# Nanobody substitutions against an archaeal DNA-binding protein

Target, a DNA-binding protein from Archaea: MDISDITKDSESVSVSAHVVEVGEPRTINTKFGPRDVADAVIEDKTGRINLTLWQEKIDEVKNAKKVEIENAYVREWNNNLSLNFSKNSTLKCVNDGEDEKETTE

Starting nanobody, numbered sequentially rather than by an antibody scheme: QVQLQESGGGLVQAGGSLRLSCAASGSIVGDYDVGWYRQAPGKLRELVAAIDSDDETVYADSVKGRFTISRDNAKNTVYLQMNSLKAEDTAVYYCNAAEYVFGRVQDYWGQGTQVTVSS

This is the structural model for those sequences.
């Protein structure tokens, strides 16, 4: 679906978008101990939306040019929407240049 | 906007078993970190067990091997199976669901259910 179609009431969101930025990670305390979280921004031709990333997904998206997301859920805070992953969600990343190596220079 | 209702507490003899249930309003138990806390009189509330949206679990050392947390997403309910109960397990047990929005925690608490273990 297009990013512009997403509302606070949207369920099971699937989008294809470019990665605009991945914010600085921060650590929060959870029931499971400290966890790293970062806020990313993704965009398509229709708009931008926030994407909340936990743990290893932070580096996966930071290194990606595009993401393909399925079955994400929406949360709202202060009139801002963010896509979030559940266990039924999927994330596919397309890296810049599609190289599999992390040390290209 | 999540409401939680605990049930299954009561009086039980030491060595016995109880199963606590935490039913949530709304369809979001699978998207939340859900846990059981307990508080005995004069003590701080402590985490007993938790389960996340990926079914990862954590347990307090005092309950490992005796308590099991599980989730039924179809019923929007989290369970705490309590076996081999001891007097020190006597407490009010609270269900908590946590969601994270922009990395901020939002907690929802139930009203609690009493568990009393007699010798």
């Amino acid at each position: 679906m297009d990013i512009s179609d997403i509302t606070k009431d949207s369920e099971s969101v699937s989008v294809s978008a470019h990665v605009v930025e991945v914010g600085e990670p921060r650590t929060i305390n959870t029931k499971f101990g400290p966890r790293d979280v970062a806020d990313a921004v993704i965009e398509d031709k229709t708009g931008r939306i926030n994407l909340t990333l936990w743990q290893e997904k932070i580096d996966e998206v930071k290194n990606a040019k595009k993401v393909e997301i399925e079955n994400a859920y929406v949360r709202e805070w202060n009139n801002n929407l963010s896509l979030n992953f559940s266990k039924n969600s999927t994330l596919k990343c397309v890296n810049d240049g599609e190289d599999e190596k992390e040390t290209t220079e | 906007q999540v409401q939680l209702q605990e049930s299954g507490g009561g009086l039980v003899q030491a060595g016995g078993s109880l199963r606590l249930s935490c039913a949530a309003s709304g369809s979001i138990v699978g998207d939340y970190d859900v846990g059981w806390y307990r508080q005995a009189p004069g003590k701080l509330r402590e985490l007993v067990a938790a389960i996340d949206s990926d079914d990862e679990t954590v347990y307090a050392d005092s309950v490992k091997g005796r308590f099991t947390i599980s989730r039924d997403n179809a019923k929007n309910t989290v369970y705490l199976q309590m076996n081999s109960l001891k007097a020190e397990d006597t407490a009010v047990y609270y269900c908590n669901a946590a969601e994270y929005v922009f990395g901020r925690v939002q907690d929802y608490w139930g009203q609690g259910t009493q568990v009393t273990v007699s010798s």

All structures and outcomes here were computed, and none was measured in a laboratory.

## p.Asp52Asn

With p.Asp52Asn in the binder's CDR2, computed binding stayed level. The amide lay against target Phe32 as the acid had, and binder Glu56 joined that contact. The charge at 52 appeared dispensable in this parent, which was retained.

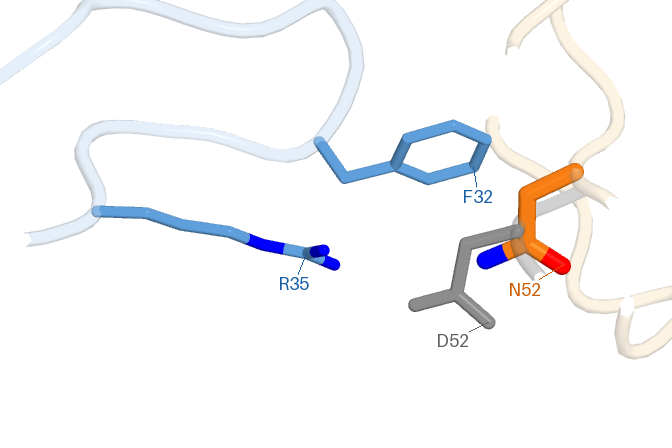
The p.Asp52Asn site with target Phe32 and Arg35, showing the old side chain in gray, the new in orange and target residues in blue. Dashes in these pictures mark polar contacts in a single prediction; the text follows the consensus of the predictions, so the two can differ.

## p.Asp52Tyr

Computed binding went down with p.Asp52Tyr. Aspartate had rested against target Phe32, but the variant could not be placed reliably. A bulky ring may not fit where a short polar side chain did.

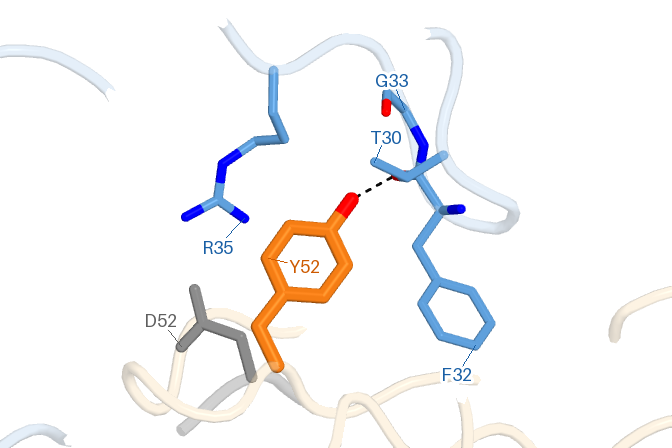
The p.Asp52Tyr site with target Thr30, Phe32 and Arg35.

## p.Gly35Tyr, p.Asp52Val and p.Arg104Tyr

Together, p.Gly35Tyr (CDR1), p.Asp52Val and p.Arg104Tyr (CDR3) sent computed binding sharply down. In the parent, Gly35 grazed target Lys31, Asp52 met target Phe32 and Arg104 leaned on target Trp77. The variant had no dependable pose, leaving the cause unresolved.

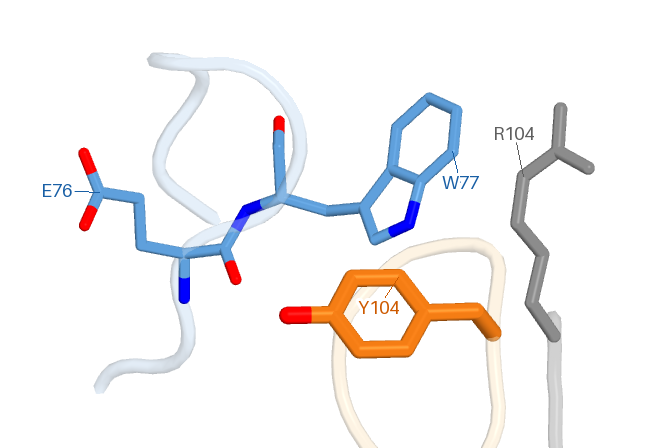
The p.Arg104Tyr site with target Glu76 and Trp77, the variant overlaid on the parent's pose.

## p.Ile51Val and p.Arg104Ser

The pairing of p.Ile51Val (CDR2) and p.Arg104Ser lowered computed binding. Binder Ile51 had only skimmed target Phe32, whereas Arg104 covered part of target Trp77. Serine may be too short for that role, but the pose was uncertain and neither substitution was isolated.

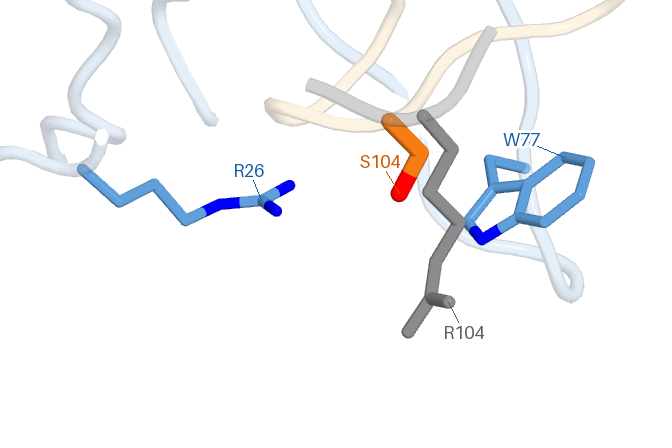
The p.Arg104Ser site with target Arg26 and Trp77.

## p.Val58Thr, p.Tyr100Lys and p.Gly103Asn

Computed binding fell when p.Val58Thr (CDR2) accompanied p.Tyr100Lys and p.Gly103Asn (CDR3). Thr58 kept the contact with target Phe32, and Asn103 added hydrogen bonds to target Arg26 and Asp39. However, Lys100 reached only Trp54 of the target patch that tyrosine had covered, giving up Ile28 and Thr30. Binder Asp55 also lost its salt bridge to target Lys87. These losses may have outweighed the new bonds.

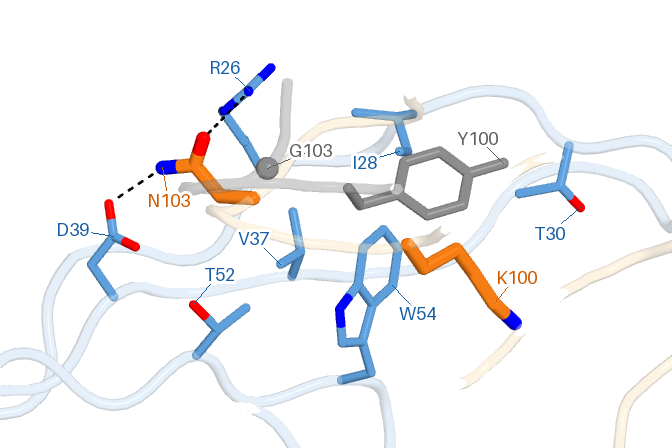
The p.Gly103Asn and p.Tyr100Lys sites with target Arg26, Ile28, Thr30, Asp39 and Trp54.

## p.Asp54Phe

For p.Asp54Phe in CDR2, computed binding went up substantially. Aspartate had hardly reached target Lys87, while phenylalanine settled against the target loop of Phe85, Ser86 and Lys87. Next door, binder Ser53 gained contact with target Ser86 and a main-chain hydrogen bond with Lys87. The ring probably buried surface that the small acid had left exposed. This variant became the parent.

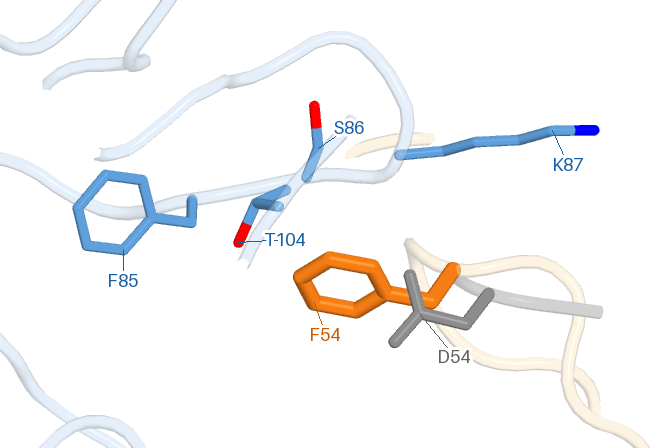
The p.Asp54Phe site with target Phe85, Ser86 and Lys87.

## p.Asp31Leu and p.Ser53Val

Combining p.Asp31Leu (CDR1) with p.Ser53Val (CDR2) raised computed binding. Binder residue 31 stayed against target Tyr73, but its backbone hydrogen bond moved from Tyr73 to Arg75. Val53 preserved serine's contacts with target Ser86 and Lys87, perhaps with better nonpolar packing. Binder Glu56 lost a salt bridge to target Arg35. The individual contributions were unknown, and both substitutions were carried forward.

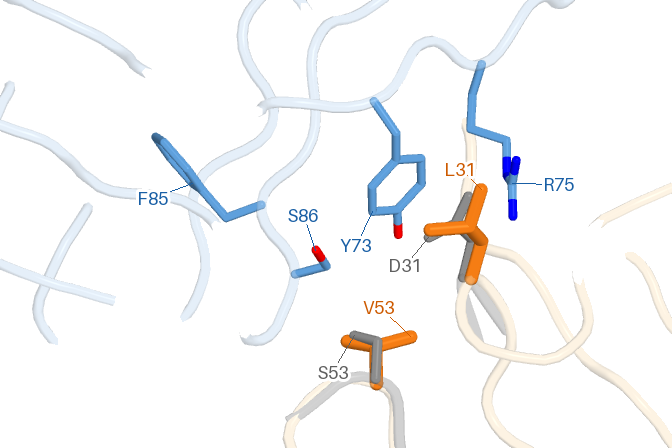
The p.Ser53Val and p.Asp31Leu sites with target Tyr73, Arg75, Phe85 and Ser86.

## p.Asp33Asn and p.Asn96Ser

A steep drop in computed binding followed p.Asp33Asn (CDR1) with p.Asn96Ser (CDR3). Asn33 stayed on target Phe32 and hydrogen-bonded to target Lys31, while Ser96 kept its hydrogen bond to that lysine but lost the packing. Binder Leu31 left target Tyr73 and Arg75. Removing an acid near the lysine, loosening the fit around it or disturbing CDR1 could each have contributed.

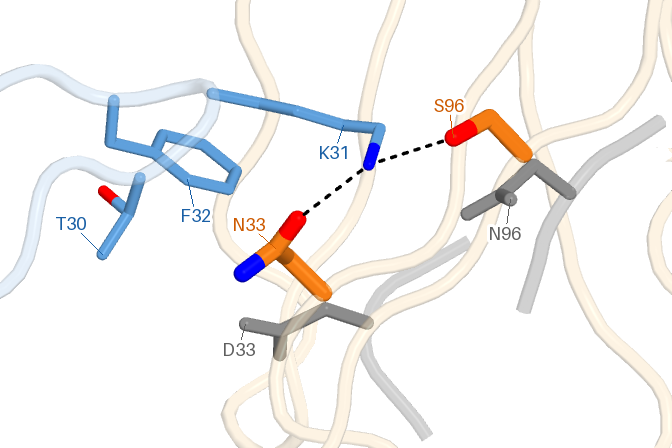
The p.Asp33Asn and p.Asn96Ser sites with target Thr30, Lys31 and Phe32.

## p.Asn96Lys and p.Phe102Trp

Two CDR3 substitutions, p.Asn96Lys and p.Phe102Trp, took computed binding down. Lys96 replaced a hydrogen bond to target Lys31 with a likely repulsion. Phe102 had nestled among target Asn50, Trp77, Asn80, Leu81 and Ser82. The larger tryptophan hydrogen-bonded to the Leu81 backbone but lost Trp77 and Ser82, suggesting a poorer fit. Binder Leu31 again lost its contacts.

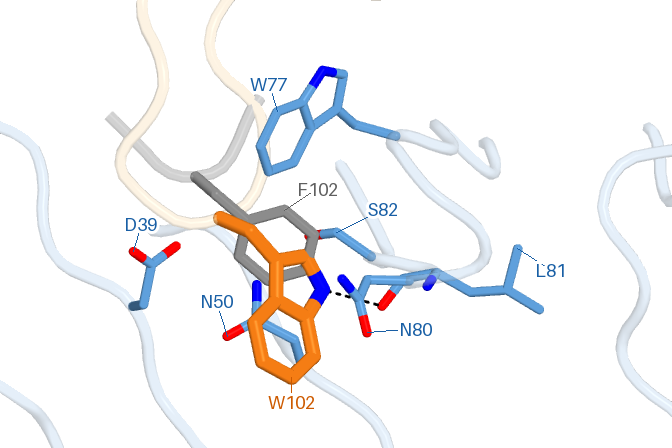
The p.Phe102Trp site with target Asn50, Trp77, Asn80, Leu81 and Ser82.

## p.Phe54Asp and p.Ala98Glu

Computed binding went far down with p.Phe54Asp and p.Ala98Glu (CDR3). Glu98 formed a salt bridge to target Lys31, which alanine had scarcely reached. Asp54, however, gave up target Phe85 and only brushed Ser86 and Lys87. Given the effect of p.Asp54Phe alone, losing the ring was the likelier cause.

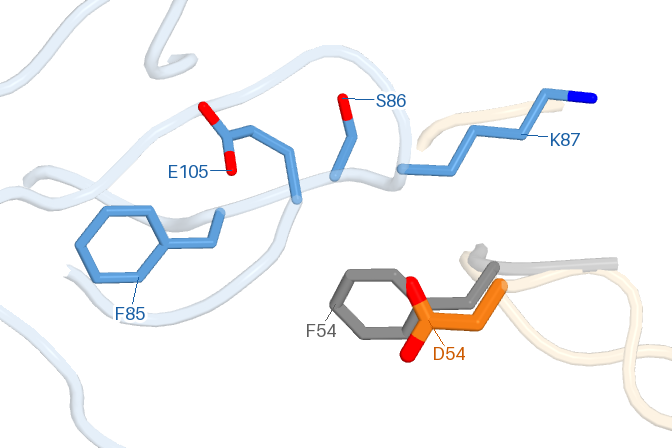
The p.Phe54Asp site with target Phe85, Ser86, Lys87 and Glu105.

## p.Asp55Tyr, p.Phe102His and p.Arg104Leu

The set p.Asp55Tyr (CDR2), p.Phe102His and p.Arg104Leu cut computed binding severely. Tyr55 still touched target Lys87 but could not form the salt bridge. His102 hydrogen-bonded to target Asn50 while abandoning the rest of phenylalanine's pocket, and Leu104 remained against target Trp77. Binder Leu31 also disengaged. The lost charge pair and underfilled pocket were both plausible causes.

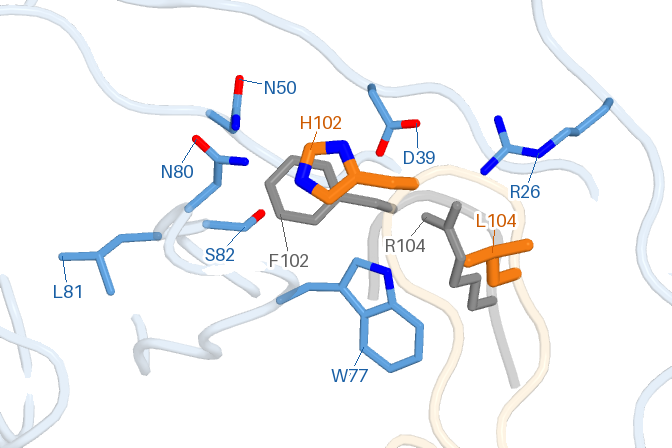
The p.Phe102His and p.Arg104Leu sites with target Asn50, Trp77, Asn80, Leu81 and Ser82.

## p.Ala98Glu, p.Glu99Asp and p.Gln106Arg

With p.Ala98Glu, p.Glu99Asp and p.Gln106Arg, all in CDR3, computed binding went up. Glu98 again paired with target Lys31, this time with binder Phe54 in place. The shorter Asp99 kept the salt bridge to target Arg75, though not the packing. Where glutamine had made no lasting contact, Arg106 hydrogen-bonded to the backbone of target Glu76, despite lying near the positive Arg75. The added polar contacts may explain the gain, and all three substitutions entered the parent.

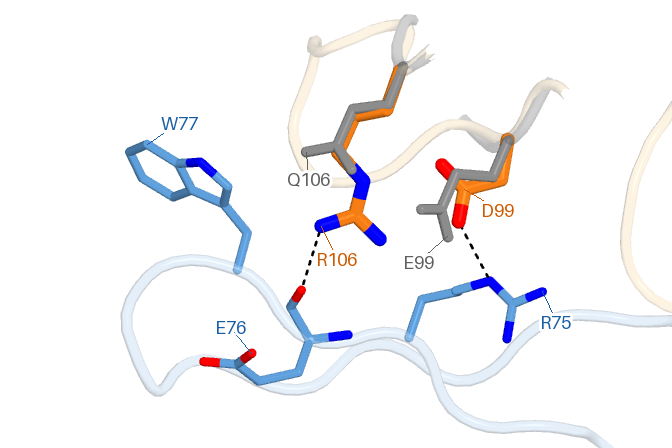
The p.Gln106Arg and p.Glu99Asp sites with target Arg75, Glu76 and Trp77.

## p.Thr57Tyr

Computed binding was essentially unchanged by p.Thr57Tyr in CDR2. Both side chains only skirted target Phe32, so the ring apparently found little to bury. The parent stayed as it was.

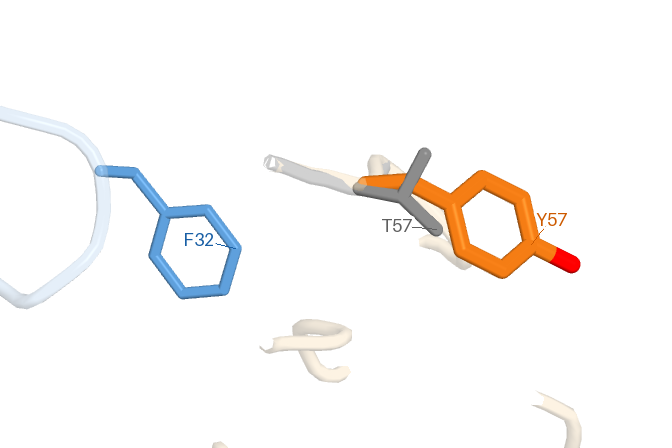
The p.Thr57Tyr site with target Phe32.

## p.Glu98Asp, p.Asp99Asn and p.Val105Asp

In CDR3, p.Glu98Asp, p.Asp99Asn and p.Val105Asp together drove computed binding steeply down. Asp98 still paired with target Lys31, but Asn99 reduced the salt bridge with target Arg75 to a hydrogen bond. Asp105 lost valine's faint contact with target Ile28, and binder Arg106 let go of target Glu76. Neutralizing position 99 may have mattered, though it was not tested alone.

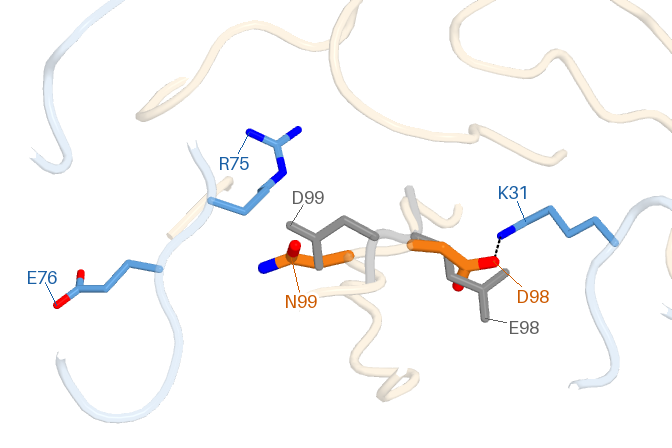
The p.Glu98Asp and p.Asp99Asn sites with target Lys31, Arg75 and Glu76.

## p.Asp52Leu and p.Asp55Ser

A large fall in computed binding came with p.Asp52Leu and p.Asp55Ser. In this parent, Asp52 formed a salt bridge to target Arg35, and Asp55 to target Lys87. Both bridges disappeared, although Leu52 stayed against target Phe32. The pose shifted, taking binder Leu47 and Ala50 away from target Lys31, which suggested that the acids jointly helped position CDR2.

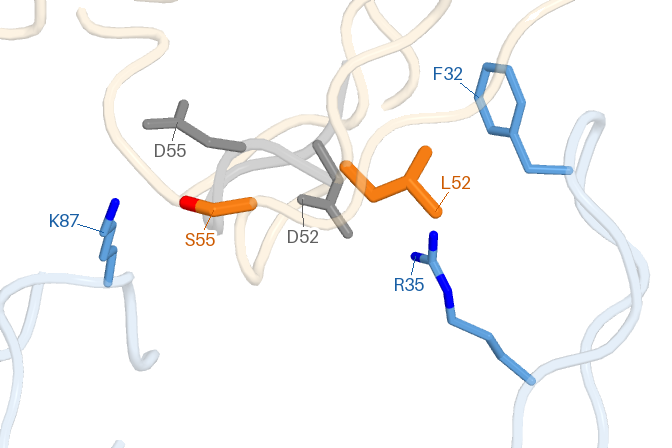
The p.Asp52Leu and p.Asp55Ser sites with target Phe32, Arg35 and Lys87.

## p.Glu56Leu

After p.Glu56Leu in CDR2, computed binding held about steady. Glutamate had grazed target Phe32, and leucine made similarly light contact with Phe32 and Arg35. The position seemed peripheral, and the substitution was not kept.

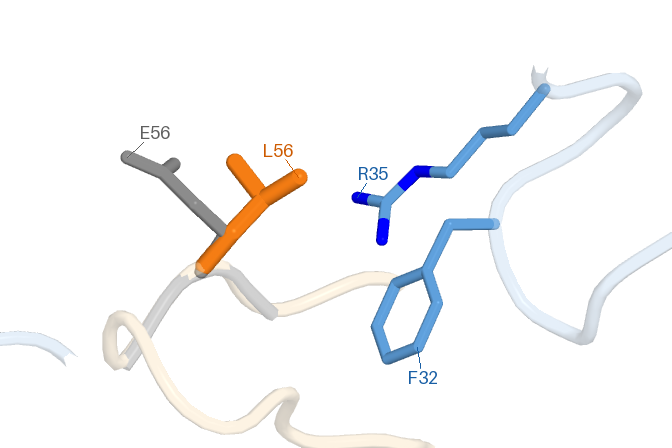
The p.Glu56Leu site with target Phe32 and Arg35.

## p.Leu31Asn

The substitution p.Leu31Asn left computed binding much where it was. Asparagine reproduced leucine's contact with target Tyr73 and its backbone hydrogen bond to target Arg75, so a hydrophobic side chain seemed unnecessary here. Leucine remained in the parent.

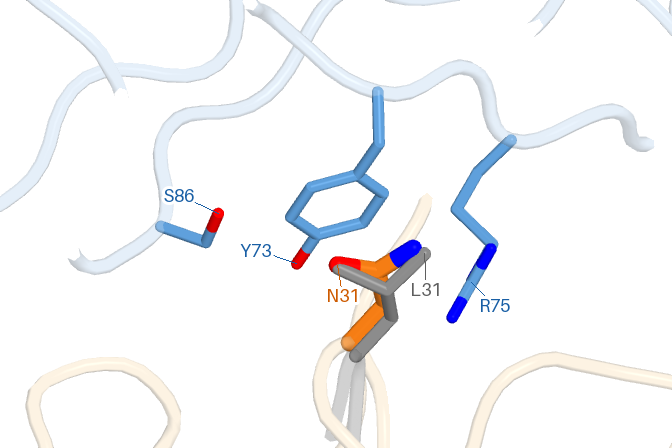
The p.Leu31Asn site with target Tyr73, Arg75 and Ser86.

## p.Asp52Asn, p.Phe54Glu and p.Thr57Ile

Computed binding declined with p.Asp52Asn, p.Phe54Glu and p.Thr57Ile. Asn52 lost the salt bridge to target Arg35, though binder Glu56 took it up, and Ile57 remained marginal to target Phe32. Glu54 lost target Phe85 and Ser86 and placed a negative charge beside target Glu105. Earlier single substitutions at 52 and 57 with these or larger side chains had been neutral for Asn52 and Tyr57, making position 54 the likeliest cause.

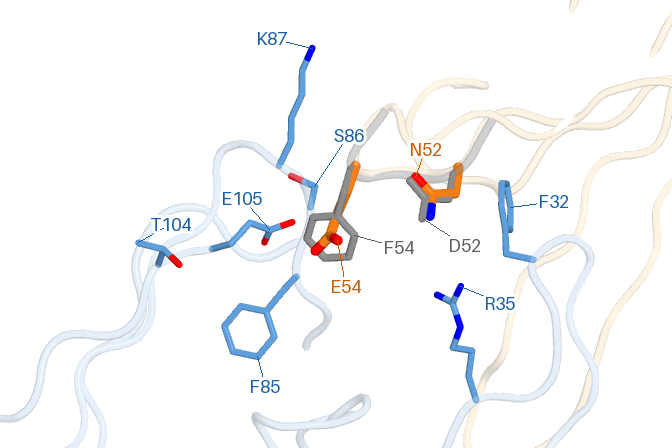
The p.Phe54Glu and p.Asp52Asn sites with target Phe32, Arg35, Phe85, Ser86, Lys87 and Glu105.

## The resulting design

The best design carried p.Asp31Leu, p.Ser53Val, p.Asp54Phe, p.Ala98Glu, p.Glu99Asp and p.Gln106Arg. Its computed binding was far above that of the starting nanobody, and its interface was predicted with confidence.

Final sequence: QVQLQESGGGLVQAGGSLRLSCAASGSIVGLYDVGWYRQAPGKLRELVAAIDVFDETVYADSVKGRFTISRDNAKNTVYLQMNSLKAEDTAVYYCNAEDYVFGRVRDYWGQGTQVTVSS

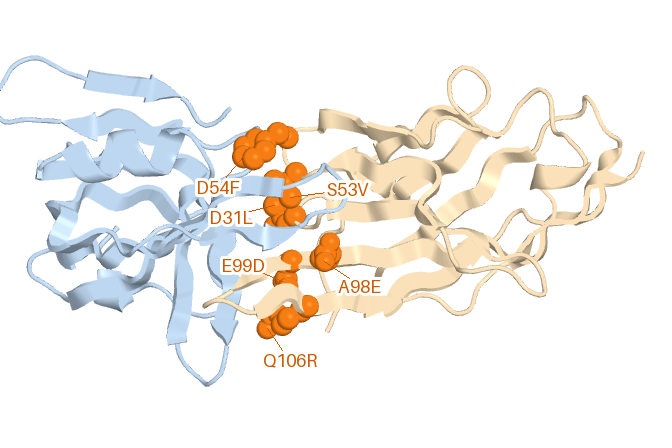
The final complex, with the target in pale blue, the binder in pale orange and side chains that differ from the start as orange spheres.

## What the predictions favored

The clearest preference was for phenylalanine at binder position 54, against target Phe85, Ser86 and Lys87. Evidence elsewhere came mostly from combined substitutions. It favored binder Tyr100 across target Ile28 and Trp54, and binder Phe102 beside target Trp77 and Leu81.

The target's basic residues were best met by binder acids: Glu98 for Lys31, Asp99 for Arg75 and Asp55 for Lys87. Binder Asn96 suited target Lys31, and position 52 favored a short polar side chain near target Phe32 and Arg35. Binder positions 31, 56 and 57 tolerated the single changes tried in the later parent.

The predictions argued against an acid at binder position 54, a bulky or hydrophobic residue at 52, lysine at 96 or 100, replacing Phe102, and removing the acids at 33, 55 or 99. New hydrogen bonds did not rescue variants that gave up aromatic packing or salt bridges.